Scientist: The target is the protein with UniProt accession P30636: MSKKLKPFEILEDSCASVCIWLNGEPTAISNRAENLWNKAKYRVATDGAVNEILKRKSFVEWPHIICGDFDSINKQIDTKNAKVVHLPDQDYTDLSKSVQWCLEQKTLTSWEFENIVVLGGLNGRFDHTMSTLSSLIRFVDSQTPVIVLDSRNLVLAVPTGDSNLDVNLEMTTKMCGIIPIVQKETIVSSIGLKYEMENLALEFGKLISTSNEVTTSQVFLKSSSSLIFSIELENWVYKLDSL

The starting nanobody, numbered sequentially rather than by an antibody scheme, is: EVQLVESGGGLVQPGRSLTLSCAASGFTFSDYYYGWYRQAPGKQRELVAAIWEKGMMQNDSVRGRFTISRDNAKNSIYLQMNSLRPEDTALYYCARYTSNVSVASGFDYWGQGTQVTVSS

Modelled complex:
Amino acid sequence: MSKKLKPFEILEDSCASVCIWLNGEPTAISNRAENLWNKAKYRVATDGAVNEILKRKSFVEWPHIICGDFDSINKQIDTKNAKVVHLPDQDYTDLSKSVQWCLEQKTLTSWEFENIVVLGGLNGRFDHTMSTLSSLIRFVDSQTPVIVLDSRNLVLAVPTGDSNLDVNLEMTTKMCGIIPIVQKETIVSSIGLKYEMENLALEFGKLISTSNEVTTSQVFLKSSSSLIFSIELENWVYKLDSL
Amino acid sequence: EVQLVESGGGLVQPGRSLTLSCAASGFTFSDYYYGWYRQAPGKQRELVAAIWEKGMMQNDSVRGRFTISRDNAKNSIYLQMNSLRPEDTALYYCARYTSNVSVASGFDYWGQGTQVTVSS
């Protein structure tokens, strides 16, 4: 049975999303990211993101939820009307804990949403970027997709088996990568890429697919293990500069 | 010394077929991954197809028309080119790969090339 992946729905006006704002470098938050945050049905900020949100208070909405381990709970952070949620488990990253908590709200409360969008997590310390990819793989089989986005990249995990990935060609440069980050041989077949794969054995440290290109609005992927799929977003400002 | 020698190019009419061959020597053939690249005048080199023991990759512009294969007993790689079009006109290179199968990288040796010209 083929899974349908629609990661570009988060960029459409009608999509009901949870948006998680992680600690990130200021340059990871673009006008697109601010718009995603403001239109999100539920806004969740990690405790370290609050200062960046305060710097942008004229442009971004206040969070509904502020979560974290709160080792510094005595800090004089004005949470206003945001609900404070303690996620104290030190064995998991802020992203993994935040995503898990959001997923639990679907079953434990009346939260209704179609996607979890993550802002930050691809910038700053490189080991945090690796941790973000690990979390995407951890949640790859979730009924609710998790998509990470910054100013230039849209990144998601693709599950084992058959997947159909919907791509909005107008919102992307089409440049993409298929990264076998799970530590084993991954057999991949594809339709809708400039460089199609036919039962190709990929493995991190051996063979990976970078600088590939989406050629259709619907990309089929068959994979023997979970993958990271990345695609470069169109940026009108950088597009003018790249001439 | 590592050698990759392409042959089988030529001038053909549109709609016809050619088979390109690449003879490899100077290394253990079965240990490596191979591909065909092409470069038309004034254009960047592009990957046409690549093959490993498990699977292959091919450019979607040649899907259904070109087939890559390898024969470990003859230390050779082939590109069967059917239904040739004028836009297939290029210098075709055989390449040996060690990693990453992208248009820009992943090969460490390549041959002199064989010219294919498709013209009426």

All structures and effects on binding here are computational predictions, not measurements.

The first mutant is W52R, in the binder's CDR2, where W52 has no steady contact with the target. Does it leave binding intact?

Colleague: No, it is predicted to impair binding. R52 reaches target L200 and L207, but binder M57 loses contact with target Y195. A charge probably sits poorly against those leucines.

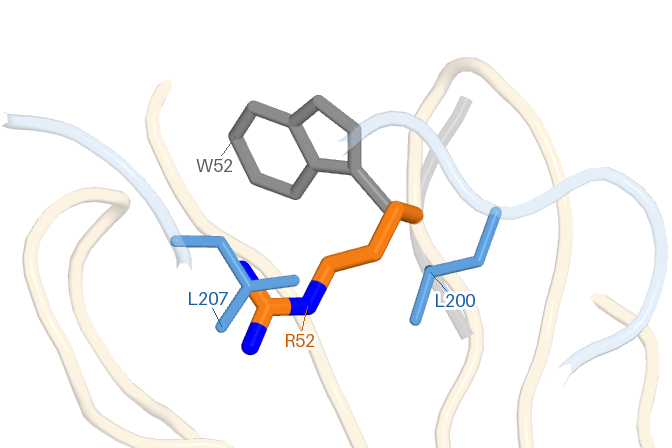
W52R beside target L200 and L207, with the old side chain gray, the new one orange and target residues blue. Throughout, dashed lines are the polar contacts of just the one model drawn; the discussion ignores those that don't recur across predictions.

Scientist: Binder M57, also in CDR2, rests against target Y195. Briefly, what is the expected effect of M57R?

Colleague: It is expected to diminish binding sharply. No reliable pose emerges, so new contacts can't be read. The target's ring may need a nonpolar partner.

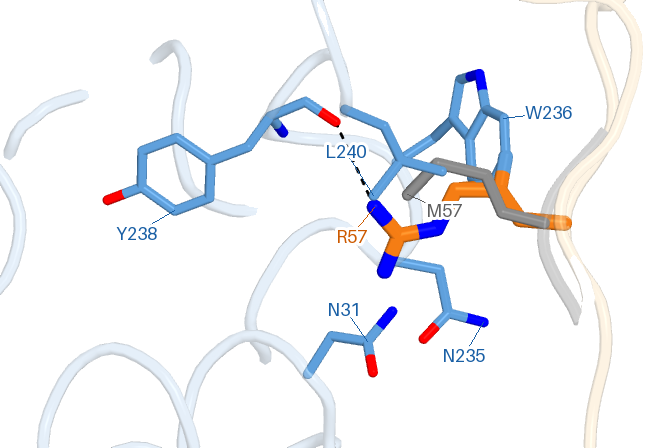
M57R, with the old binder laid onto the new pose, showing target N31, N235, W236, Y238 and L240.

Scientist: What's the likely effect of M57Y, offering target Y195 an aromatic neighbor instead?

Colleague: Likely a large loss, again with no dependable pose. Since an uncharged replacement also fails, methionine's slim, flexible shape probably matters too.

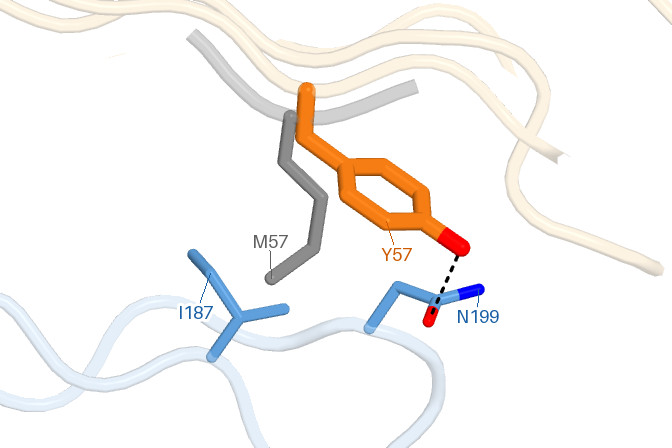
M57Y, with the old binder laid onto the new pose, showing target I187 and N199.

Scientist: Binder G55 in CDR2 grazes target E198, N199 and L200, while A104 in CDR3 has no steady contact. Is G55S+A104K a gain, a loss or neutral?

Colleague: A large predicted loss, and the binder can't be placed with confidence. Serine may disturb a turn that needs glycine, but either mutation could be responsible.

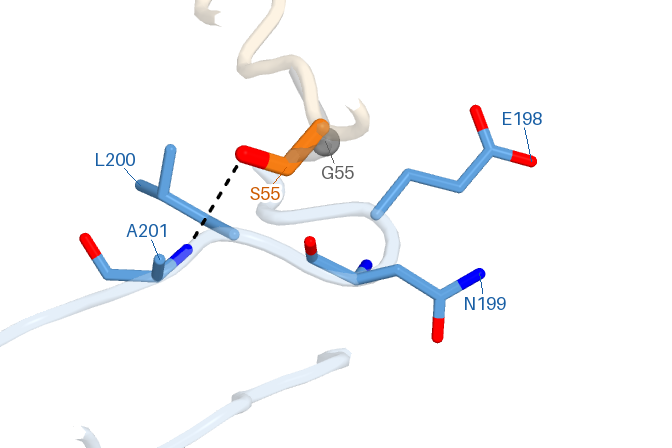
G55S with target E198, N199, L200 and A201.

Scientist: Back to binder W52, which lacks a steady partner. Should W52Y be avoided?

Colleague: No, it boosts predicted binding and becomes the baseline. Y52 lies against target L200 and L207, and binder D60 gains contact with target E196. Arginine reaches the same leucines, so the advantage probably comes from covering them with an uncharged ring, one that fits better than tryptophan's.

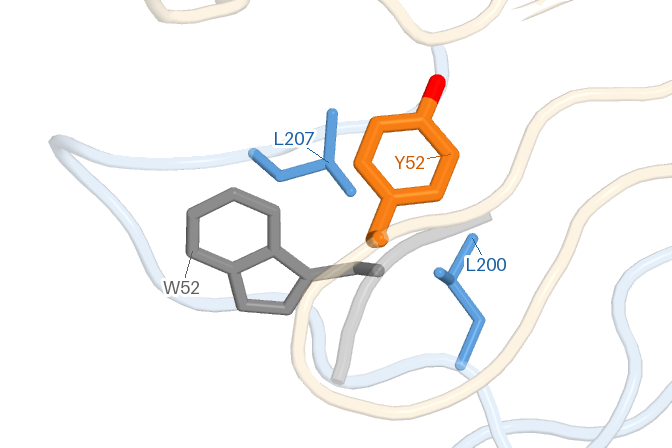
W52Y with target L200 and L207.

Scientist: In CDR2, Q58 makes a backbone hydrogen bond with target E196 and another hydrogen bond to E198. In CDR3, N100 brushes target K206. With Q58W+N100W as the only change from the baseline, would binding stay the same?

Colleague: No, it is predicted to decrease. W58 keeps the backbone bond and leans on target E196 and E198, while W100 meets K206 and L207. Binder D60 trades contact with target E196 for L193, binder S102 loses its bond to target T210, and binder V103 leaves target L207. The bulky rings may displace their neighbors, though neither can be blamed alone.

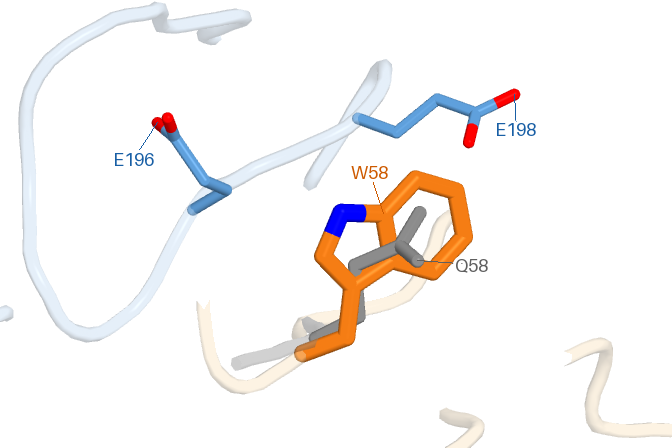
Q58W with target E196 and E198.

Scientist: Next to binder Q58, with its bonds to target E196 and E198, N59 only skims target K194 and Y195. Does Q58N+N59L leave binding intact?

Colleague: Yes, and modelled binding improves, so both join W52Y in the baseline. N58 keeps both hydrogen bonds, and L59 settles against target K194 and Y195. Leucine plausibly suits the lysine's hydrocarbon stem and the tyrosine ring, but the two mutations' contributions can't be separated.

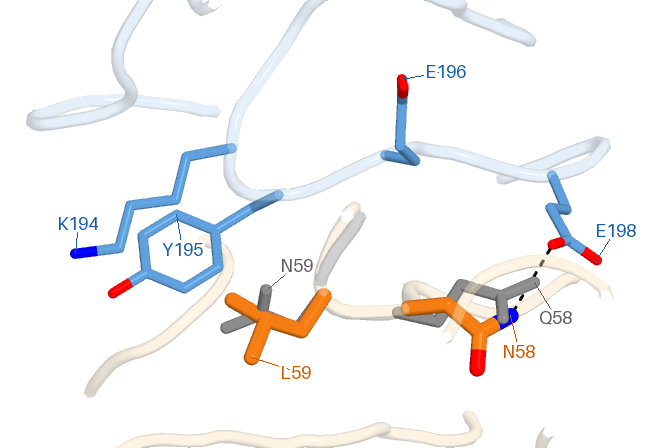
Q58N+N59L with target K194, Y195, E196 and E198.

Scientist: Binder N100 lightly touches target G205 and K206. What should I expect from N100H?

Colleague: Essentially no effect is expected, so the baseline stays. H100 rests on target K206, and binder S102 and V103 gain packing with target T210 and L200, respectively. Binder R63 loses contact with target I191, perhaps offsetting these additions.

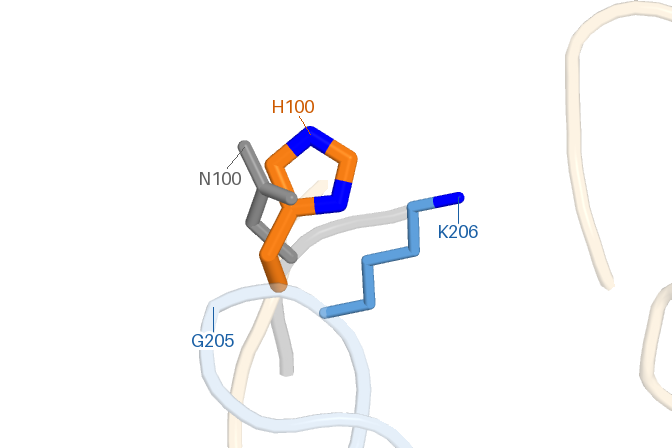
N100H with target G205 and K206.

Scientist: What's the likely effect of N100S at that same lightly engaged position?

Colleague: Likely no real change, and it isn't kept. S100 just grazes target K206 and L207. Binder V101 gains a backbone bond with target I208 and binder V103 reaches target L200, but the salt bridge from binder R63 to target E196 goes. These shifts may cancel out.

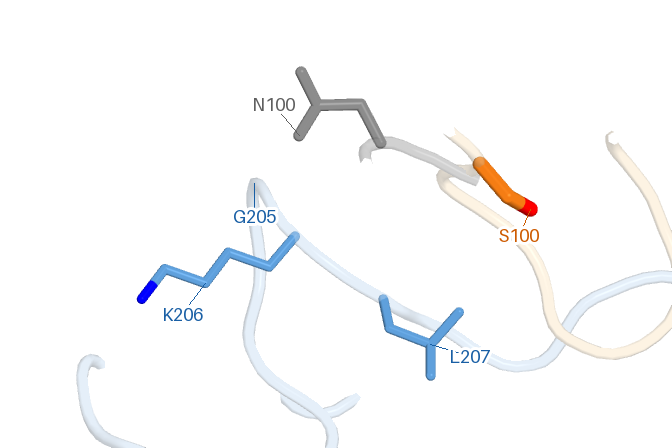
N100S with target G205, K206 and L207.

Scientist: Binder M56 in CDR2 lies against target E198, and their backbones share a hydrogen bond. How would you label M56Y: gain, loss or neutral?

Colleague: Neutral in the prediction, so M56 stays. Y56 preserves both contacts, although binder N58 loses its bond to target E198, and binder R63 loses its contact with target I191 and salt bridge with E196. The backbone may matter more than the side chain at position 56.

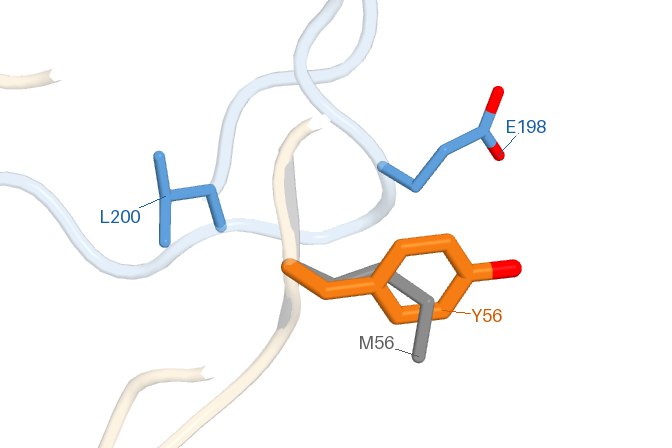
M56Y with target E198 and L200.

Scientist: N100G removes the binder's side chain near target G205 and K206. Should it be avoided?

Colleague: No, computed binding rises, and it enters the baseline. G100 hardly touches target K206, while binder V101 gains the backbone bond with target I208. Serine brings that bond too without a benefit, so it can't be the whole explanation. Glycine's flexibility may let CDR3 settle with less strain.

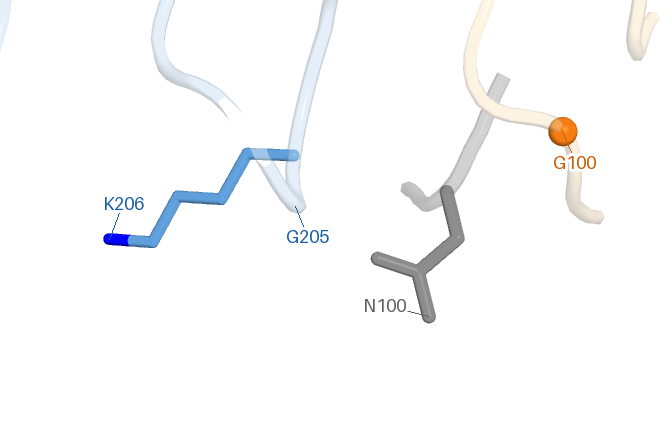
N100G with target G205 and K206.

Scientist: Binder V103 in CDR3 now nestles against target L200, L207 and S209, with a backbone bond to I208. Would binding remain the same with V103S alone?

Colleague: No, it is expected to fall, so V103 stays. S103 contacts target Y195 instead. Binder V101 and S102 lose their hydrogen bonds to target I208 and T210, and binder A104 leaves Y195, despite new packing by binder L47 and V101. Valine probably anchors the loop on the leucines in a way that small, polar serine cannot.

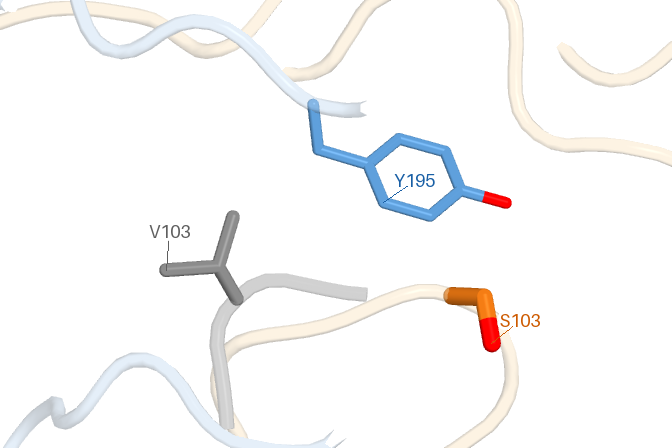
V103S, with the old binder laid onto the new pose, showing target Y195.

Scientist: Binder G55 still just brushes target E198, N199 and L200. Does binding hold up with G55L?

Colleague: No, predicted binding is severely impaired, with no trustworthy pose, so G55 stays. This time the mutation stands alone, suggesting that the position lacks room for a side chain or needs a backbone shape that favors glycine.

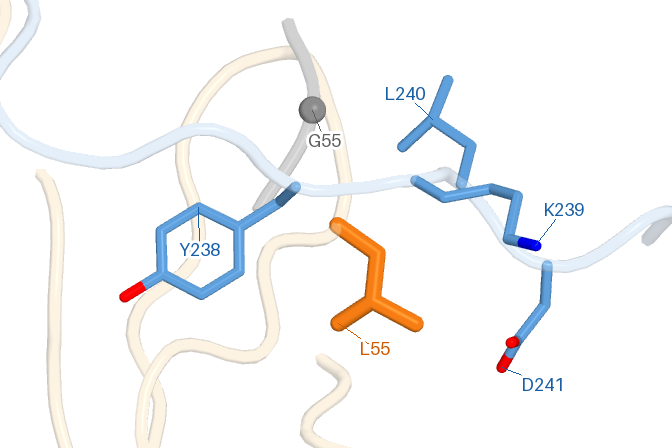
G55L, with the old binder laid onto the new pose, showing target Y238, K239, L240 and D241.

Scientist: Binder N58 bonds to target E196 and E198, and binder V101 pairs with the backbone of target I208. What is the expected effect of N58Y+V101L?

Colleague: It is expected to make little difference, so the baseline holds. Both backbone bonds survive, Y58 drops the bond to target E198, and L101 adds contact with K206. Binder V103 leaves target L207 and S209, while target Y195 gains binder L47 and V103 and loses A104. The preserved backbone pairing may explain the tolerance.

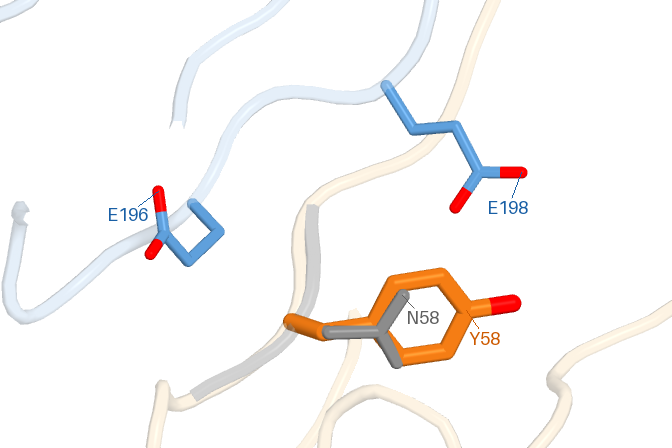
N58Y with target E196 and E198.

Scientist: Which design is best overall?

Colleague: W52Y+Q58N+N59L+N100G, which has a confidently modelled interface and is predicted to bind far better than the start: EVQLVESGGGLVQPGRSLTLSCAASGFTFSDYYYGWYRQAPGKQRELVAAIYEKGMMNLDSVRGRFTISRDNAKNSIYLQMNSLRPEDTALYYCARYTSGVSVASGFDYWGQGTQVTVSS

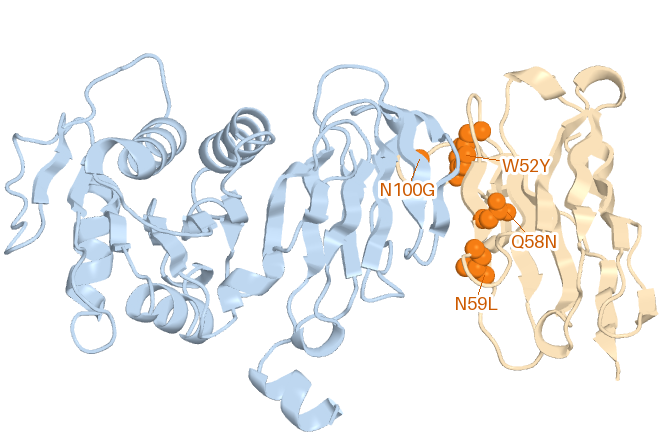
The whole final complex, with the target pale blue, the binder pale orange and side chains that differ from the start as orange spheres.

Scientist: What does this target want from a binder?

Colleague: The predictions favor backbone pairing supported by nonpolar packing. Binder K54, M56, N58 and framework D60 pair with target A201, E198, E196 and K194, respectively, while binder V101 and V103 pair with target I208. Target L200 and L207 favor tyrosine at binder position 52 and valine at 103. Target Y195 favors methionine at 57, with binder L59 and A104 alongside. Polar support includes binder K54's salt bridge to target E185 and binder S102's hydrogen bonds to target T210.

In the binder, the predictions also favor glycine at 55 and 100, and tolerate tyrosine at 56. They argue against arginine at 52, arginine or tyrosine at 57, leucine at 55, serine at 103, and tryptophans together at 58 and 100.